# Reading a nanobody interface on a DUF4351 protein

Our target is a DUF4351 domain-containing protein from Alcaligenaceae: MSYVTSVERVRLKREREEGKVEGRAEGKAEGKTEGFAALLSTLIARKFGVLPDWAKVRLVAADDVTLNRWAEQILDAQCIEDVFK

Our binder is a nanobody, which starts as: QVQLVESGGGLVQAGDSLRVSCAGSGFISSARLLGWFRQAPGKEREFVASISDRRLTVYADSVRGRFTISRDNAESMMYLQMNSLKPEDTAVYYCAAVFTPDPPTDNPYGFEYWGQGTQVTVSS

Here is the predicted structure of the unmutated complex.
């Protein structure tokens, strides 16, 4: 039973909610990271408005440790740049 | 030591397509993020597109739908396919890379390594 019933065909959104796959254990971990980044993007946008391109770029490239640190920093951030310090 | 070298620039007509490439002598496959920027005469360098090591992409609004970024880790190459080119796309195009997940720079995008650029000129 393969996770990927053609996972890539969608960039649309499917992989996010199934999380798997690339069939390697790493695929599931990557889906969790992508979900975390998406949630964080939503929270930042709620606080500071539409994300500039540089913020989108940093969010798609971050690992879990970095995303967690940024999540803690949102509470004290006075501007969007403070979140990513 | 990371070296990035762009190629494939040139003079084309409006509406044409062109593909520019970025070769990495370092381990481009290890880059967390690869990107393209451009700088037209008299203007600030601006973001064009980026692709992560998980192949997640971000595009500037001005190029979305016309440009496609890709990376080939096995060949240590990154590409930018540029379709439906406009005179406004005329610029020097630079490739760039980040190798850490949270670069500690005051550059908002965090790109640390840059190529020397390749000229793209789109005539009307």
């Amino acid at each position: 039973m393969s996770y990927v019933t053609s996972v890539e065909r969608v960039r649309l959104k499917r992989e996010r909610e199934e999380g798997k796959v690339e069939g390697r254990a790493e695929g599931k971990a990557e889906g969790k990271t992508e979900g975390f980044a998406a949630l964080l993007s939503t929270l930042i946008a709620r606080k500071f408005g539409v994300l500039p391109d540089w913020a989108k770029v940093r969010l798609v490239a971050a690992d879990d440790v970095t995303l967690n640190r940024w999540a803690e920093q949102i509470l004290d951030a006075q501007c969007i740049e403070d979140v990513f310090k | 030591q990371v070296q990035l070298v762009e190629s494939g620039g040139g003079l084309v007509q409006a509406g044409d397509s062109l593909r520019v490439s970025c070769a990495g002598s370092g381990f481009i496959s290890s880059a967390r993020l690869l990107g393209w920027f451009r700088q037209a005469p008299g203007k600030e360098r601006e973001f064009v597109a980026s692709i992560s090591d998980r192949r997640l992409t971000v595009y500037a609004d001005s190029v979305r739908g016309r440009f496609t970024i890709s990376r080939d880790n096995a060949e240590s190459m990154m590409y930018l396919q540029m379709n439906s080119l406009k005179p406004e796309d005329t610029a020097v195009y630079y490739c760039a890379a980040v190798f850490t997940p949270d670069p500690p720079t005051d550059n908002p995008y965090g790109f640390e390594y840059w190529g020397q650029g390749t000229q793209v000129t789109v005539s009307s």

The site is mostly helical. It centres on the target's D53, W54, K56, V57, R58, V60 and A61, runs through a loop at A62 and D63, and continues to T66, R69 and W70. Target T33, E34, F84 and K85 also belong to it. The nanobody meets this surface with its three binding loops, CDR1 to CDR3, and part of its framework. Residues are numbered sequentially along each chain, with no antibody numbering scheme.

Every structure and outcome here is a structural model's prediction, plausible but untested by experiment. Each round makes one or two swaps in the parent, the best design so far, and only an improvement replaces it.

## Round 1

We swap R to S at position 32 and D to Q at position 102. In CDR1, R32 hydrogen-bonds to the backbone of target A61; in CDR3, D102 forms salt bridges with target R58 and R69 and touches T66. Would you call this change favourable for binding?

It is predicted to be about neutral, so the parent stays. S32 has no lasting contact, Q102 only grazes target R58, and the pose shifts, costing binder P101 and P103 their contacts. Why these losses matter so little is unclear.

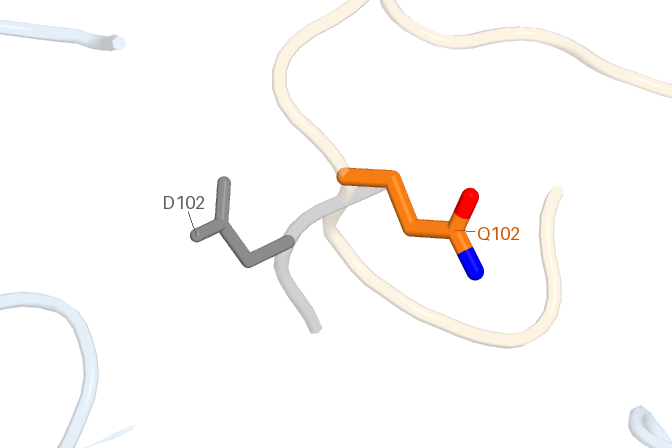
D to Q at position 102, with the old binder laid onto the new pose, the old side chain gray and the new orange; target residues, otherwise blue, are too distant to draw. The close-ups each come from a single predicted structure, whose polar contacts are dashed; only those that persist from model to model count as bonds in the text.

## Round 2

In CDR2, we swap S to E at position 52 and R to P at position 54. S52 grazes target V60, while R54 lies against target E30 and hydrogen-bonds to the V60 backbone. Is the binder likely to become stickier?

No, it is predicted to be far less sticky. The model cannot place it reliably, so we have no contacts to read. Proline may constrain the loop while removing a hydrogen-bond donor, and glutamate may fit poorly near a valine.

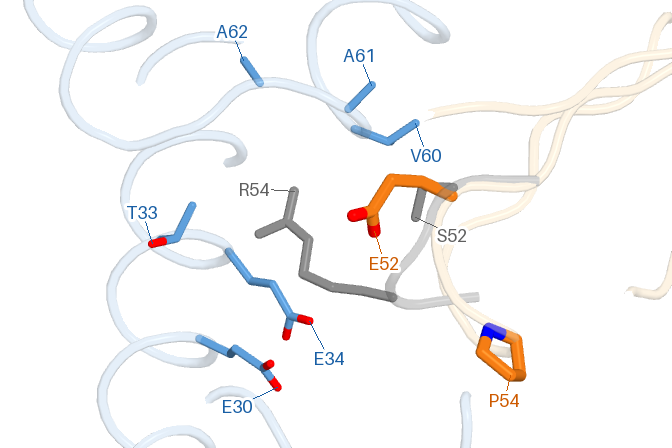
S to E at position 52 and R to P at position 54, laid onto the parent's pose, with target E30, T33, E34, V60, A61 and A62.

## Round 3

Now take Y to I at position 109. This CDR3 tyrosine rests against target D53, W54 and V57. Should the swap be avoided?

Yes, predicted binding drops sharply, and no dependable pose emerges. Isoleucine is hydrophobic too, but it probably lacks the reach and flat face with which tyrosine covers this patch.

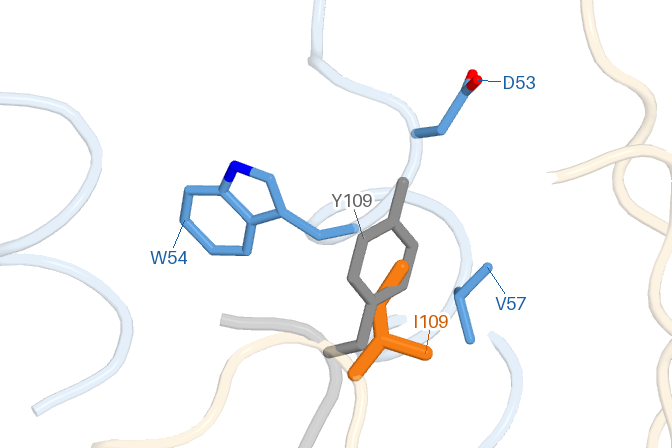
Y to I at position 109, with target D53, W54 and V57.

## Round 4

We swap L to H at position 33 and P to Y at position 101. L33, in CDR1, touches target V57 and A61; P101, in CDR3, touches target D63. Does this variant bind less well than the parent?

No, it is predicted to bind better, and both swaps carry forward. H33 adds target V60 to the leucine's contacts, and Y101 covers target A62 as well as D63. Binder P104 and Q107's forerunner, N107, gain backbone hydrogen bonds to target R58, and binder F111 meets target V57. Meanwhile, binder R32 loses its bond to target A61, and binder D102 its salt bridge to target R58. Broader packing may outweigh those losses, though this round cannot divide the credit.

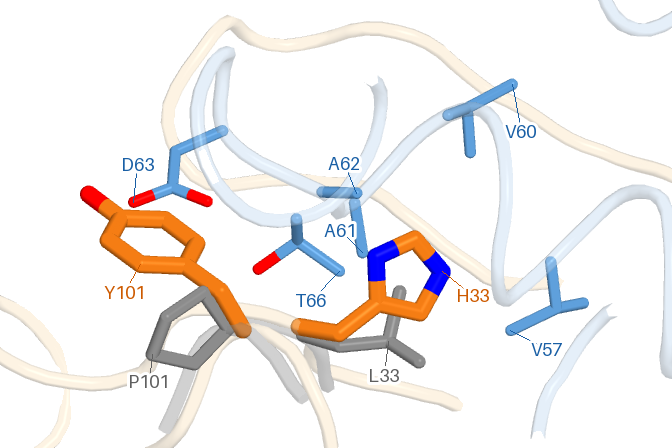
L to H at position 33 and P to Y at position 101, with target V57, V60, A61, A62, D63 and T66.

## Round 5

Within CDR3, we swap T to Y at position 105 and Y to L at position 109. T105 sits against target F84 and K85, and Y109 against target D53, W54 and V57. Could you say whether this favours binding?

The prediction is strongly unfavourable. Y105 keeps the threonine's partners and adds target E81, but L109 makes no steady contact, and neighbouring P108 loses its hold on target W54 and R58. Given round 3, losing Y109 is the likelier cause.

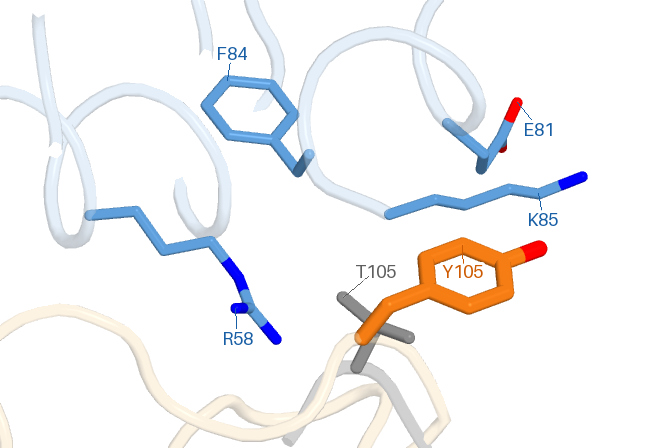
T to Y at position 105, with target R58, E81, F84 and K85.

## Round 6

Back in CDR2, we swap S to M at position 52 and L to Y at position 56. Both old residues touch target V60, and L56 also meets target E34. Should we expect a stickier binder?

No, modelled binding is much weaker, with no trustworthy pose. Both replacements are larger, so crowding around target V60 is plausible, but either could be responsible.

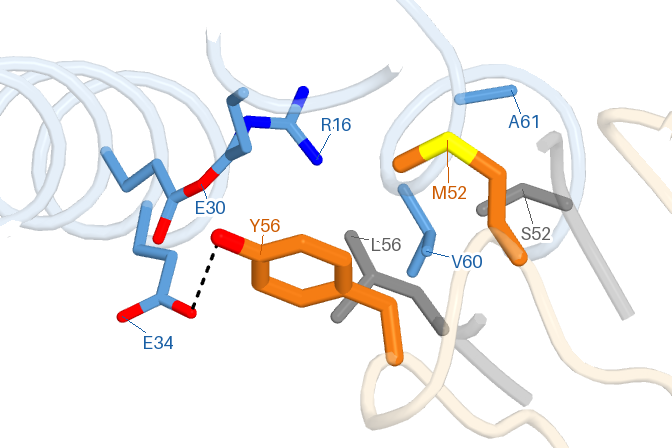
S to M at position 52 and L to Y at position 56, with target R16, E30, E34, V60 and A61.

## Round 7

Consider D to R at position 53. The binder's D53, in CDR2, has no steady contact with the target. Is this a swap to avoid?

Yes, predicted binding falls. R53 finds no partner either. Binder D102 regains its salt bridge to target R58, but binder N107 loses its bond there, and binder T105 leaves target F84. The charge reversal presumably acts indirectly.

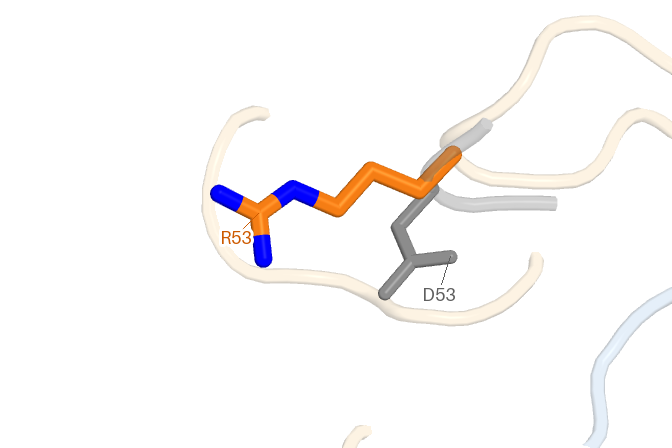
D to R at binder position 53, with no target residue near enough to draw.

## Round 8

Next is N to Q at position 107, in CDR3. N107 makes a backbone hydrogen bond with target R58. Does the variant bind less well than its parent?

No, it is computed to bind better and becomes the parent. Q107 makes the same backbone bond. Its side chain keeps the amide and is one carbon longer, but the contacts do not explain the gain.

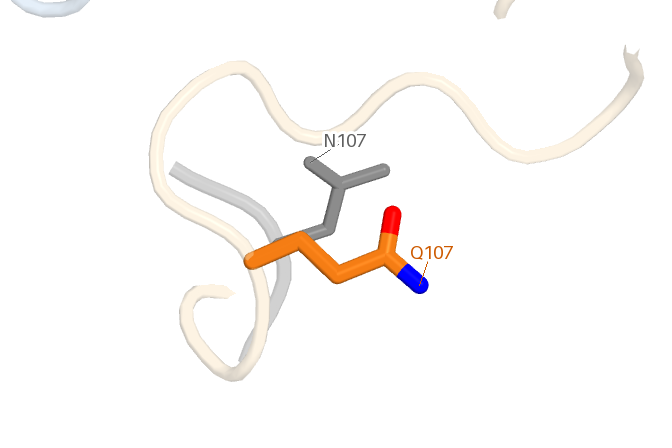
N to Q at position 107, with no target residue close enough to show.

## Round 9

We pair D to R at position 53 with T to S at position 105. Binder D53 has no regular partner on the target, while T105 touches target F84 and K85. Would you judge the pair favourable?

No, the model finds it unfavourable. R53 stays unengaged, and S105 keeps target K85 but loses F84. Threonine's methyl group may supply that contact, although the swap at 53 has already hurt on its own.

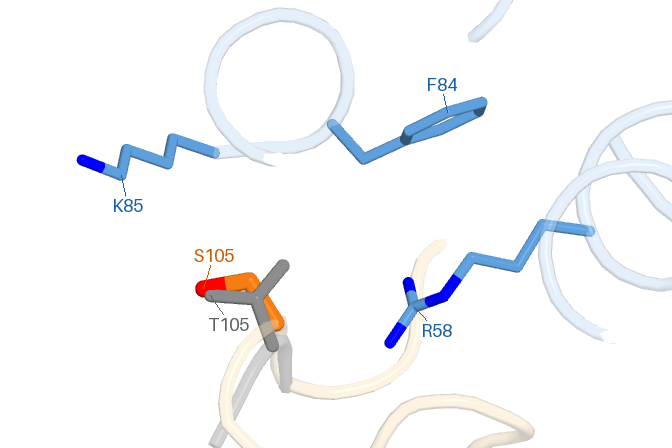
T to S at position 105, with target R58, F84 and K85.

## Round 10

We swap Y to P at position 101, restoring the starting residue. Y101 lies over target A62 and D63. Is proline likely to make the binder stickier?

No, it is predicted to be less sticky, even though P101 touches both residues and binder R32 recovers its bond to target A61. This isolates a benefit of tyrosine, perhaps because its ring covers the target's loop more fully.

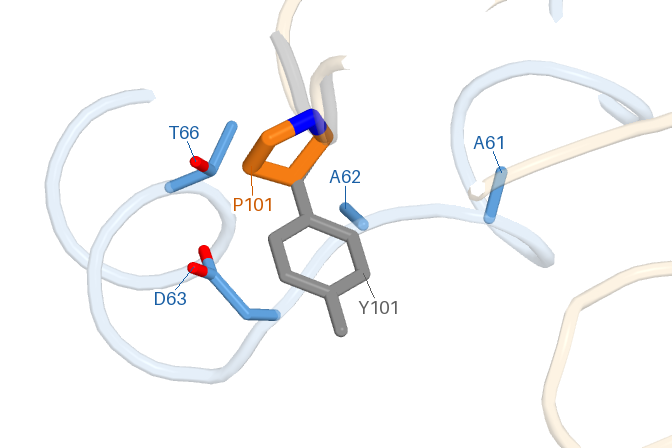
Y to P at position 101, with target A61, A62, D63 and T66.

## Round 11

Here we swap R to S at position 54 and T to S at position 105. R54 now hydrogen-bonds to the backbone of target V60 and A62, and T105 touches target F84 and K85. Should we steer clear of this pair?

Yes, computed binding drops. S54 has no lasting contact, and S105 retains only target K85. Serine is probably too short to replace arginine's bonds, but either loss could matter.

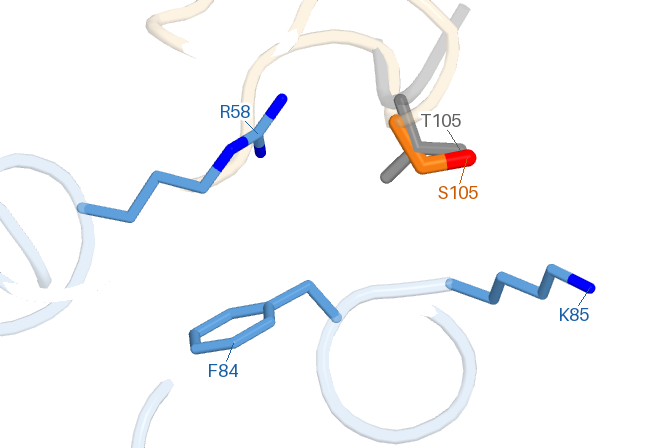
T to S at position 105, beside target R58, F84 and K85.

## Round 12

Now we combine D to R at position 53 with R to S at position 54. Binder D53 makes no steady contact, whereas R54 bonds to the backbone of target V60 and A62. Does this variant bind less well than the parent?

Yes, far less well in the model. R53 engages nothing, and S54 touches target E30 without making the backbone bonds. Apparently an arginine one position over cannot do the same job.

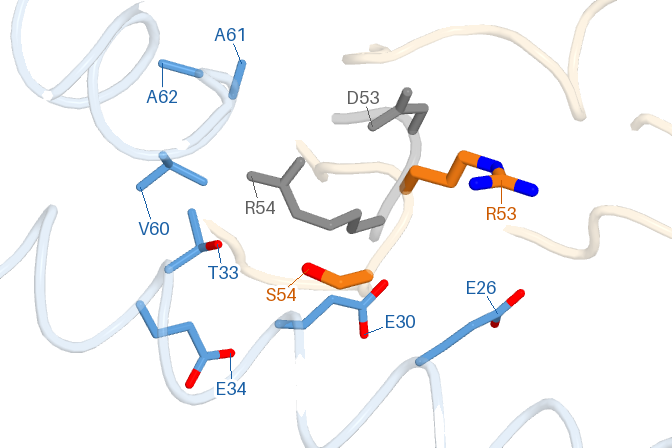
D to R at position 53 and R to S at position 54, with target E26, E30, T33, E34, V60, A61 and A62.

## Round 13

We swap S to Y at position 52 and R to Y at position 54. In this parent, S52 rests against target A61, and R54 bonds to the target backbone on either side of it. Can you say whether the change is favourable?

It is predicted to be very unfavourable, and no reliable pose results. Two bulky rings may overfill this region, and neither can reproduce arginine's several hydrogen-bond donors.

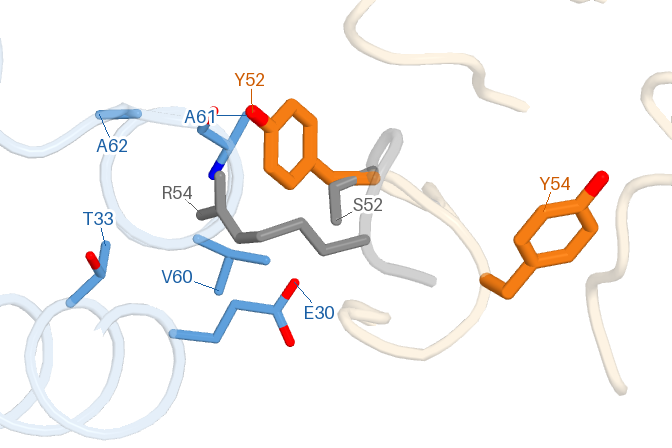
S to Y at position 52 and R to Y at position 54, laid onto the parent's pose, with target E30, T33, V60, A61 and A62.

## Round 14

In CDR3, we swap F to L at position 99 and T to S at position 105. F99 has no persistent target contact; T105 meets target F84 and K85. Is the result likely to be stickier?

No, it is expected to be less sticky. L99 remains out of contact, and S105 again loses target F84. That recurring loss casts suspicion on serine, though F99 might also help shape the loop.

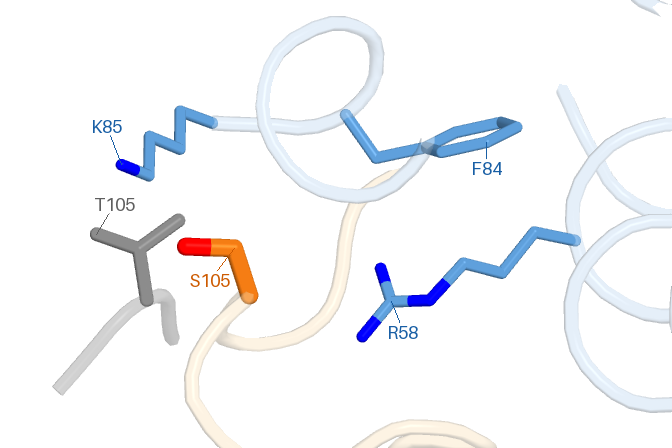
T to S at position 105, shown with target R58, F84 and K85.

## Round 15

We try D to R at position 53 alone, this time in the parent carrying Q107. Binder D53 still has no steady target contact. Should the swap be avoided here?

Yes, predicted binding falls steeply. R53 has no partner, while binder R54 gains a contact with target E30. Altered loop shape or overall charge may be responsible, but the contacts explain neither the size of the drop nor why round 9 is milder.

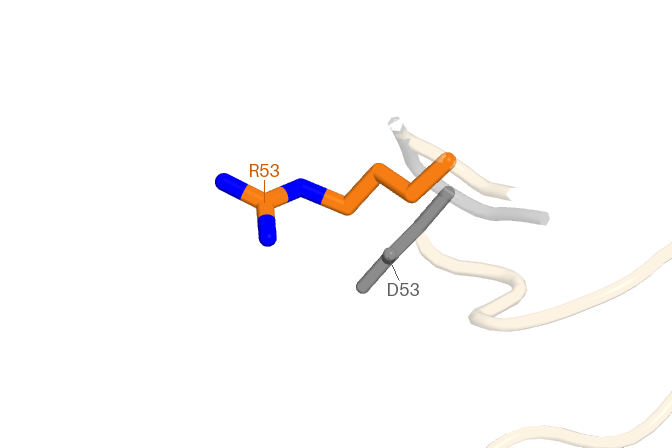
D to R at binder position 53, with no target residue within drawing distance.

## Round 16

We swap R to S at position 54 and F to L at position 99. R54 bonds to the backbone of target V60 and A62, while F99 has no regular target partner. Does this variant bind less well than the parent?

Yes, its modelled binding is weaker. S54 touches only target E30, and L99 stays unengaged. Lost backbone bonds are a plausible cause, shared with rounds 11 and 12, though each of these variants carries a second swap.

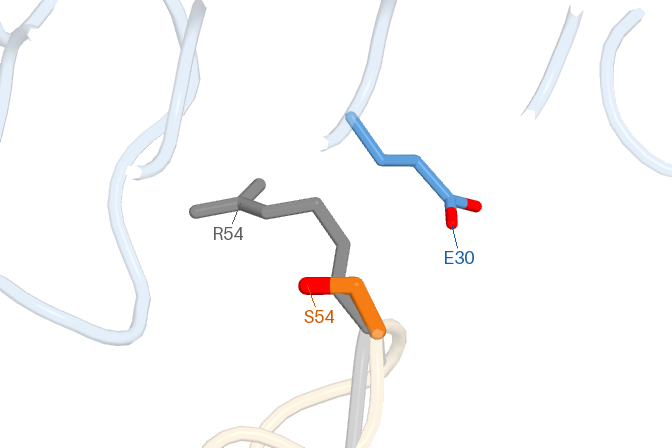
R to S at position 54, with the old binder laid onto the new pose and target E30 drawn.

## Round 17

Take H to K at position 33. H33 sits against target V57 and A61. Would you call this favourable for binding?

No, the prediction is unfavourable. K33 touches the same residues, so contacts alone give no answer. A flexible, charged lysine may suit this nonpolar patch less than a compact, mostly neutral ring.

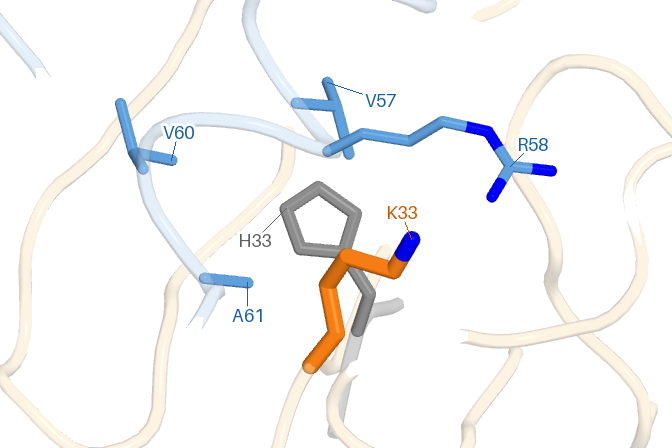
H to K at position 33, with target V57, R58, V60 and A61.

## Round 18

We swap Y to H at position 101 and D to F at position 102. Y101 covers target A62 and D63; D102 touches target T66 and W70 and forms a salt bridge with R69. Is this likely to make a stickier binder?

No, the model expects a less sticky one. H101 keeps only target D63, and F102 meets the aspartate's three partners without the salt bridge. Binder T105 also loses target F84. Reduced coverage and the missing charge pair could both contribute.

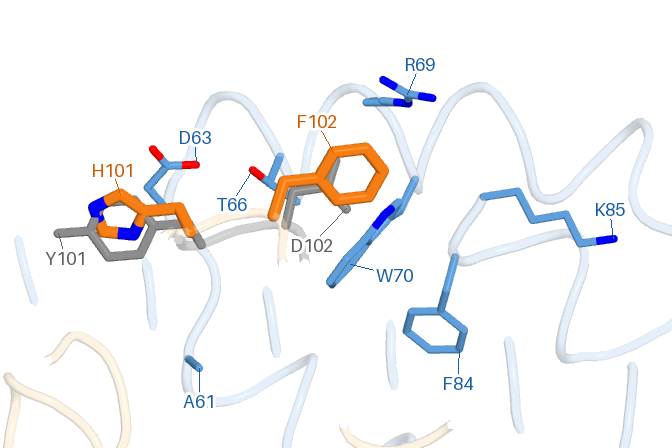
Y to H at position 101 and D to F at position 102, with target A61, D63, T66, R69, W70, F84 and K85.

## What does this target want?

The best design is the one from round 8: QVQLVESGGGLVQAGDSLRVSCAGSGFISSARHLGWFRQAPGKEREFVASISDRRLTVYADSVRGRFTISRDNAESMMYLQMNSLKPEDTAVYYCAAVFTYDPPTDQPYGFEYWGQGTQVTVSS

It carries L to H at position 33, P to Y at position 101 and N to Q at position 107. It is predicted to bind far better than the start, with moderate confidence in the modelled interface.

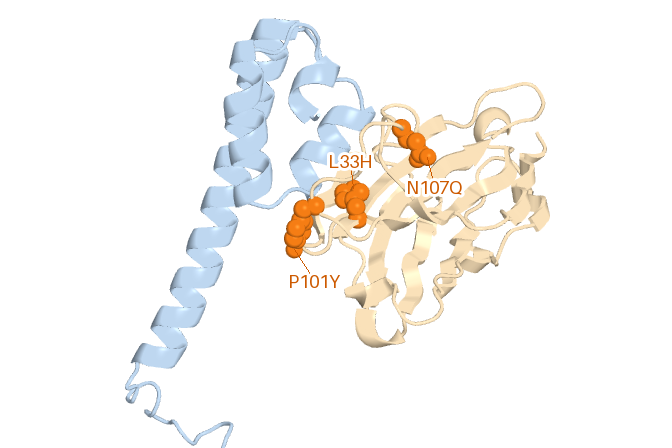
The final complex, with the target pale blue, the binder pale orange and the side chains changed from the start as orange spheres.

The predictions favour covering the target's nonpolar V57, V60 and A61, a job shared by binder H33, F47, S50, S52, L56, V58 and F111. They favour tyrosine over isoleucine or leucine at binder position 109, beside target W54, and tyrosine over proline at 101, against target A62 and D63. Histidine is preferred to lysine at 33, though its advantage over leucine is never isolated.

Target R58 is held through backbone hydrogen bonds with binder P103, P104, Q107 and P108, and glutamine is preferred to asparagine at 107. Paired swaps suggest, less firmly, keeping a long hydrogen-bond donor at binder position 54 and threonine at 105. Binder D102 complements target R69, but round 1 leaves its importance uncertain.

The predictions argue against bulky replacements around binder positions 52 to 56, and against removing either interface tyrosine. They also disfavour arginine in place of the binder's D53, a position that matters even without a steady contact to the target.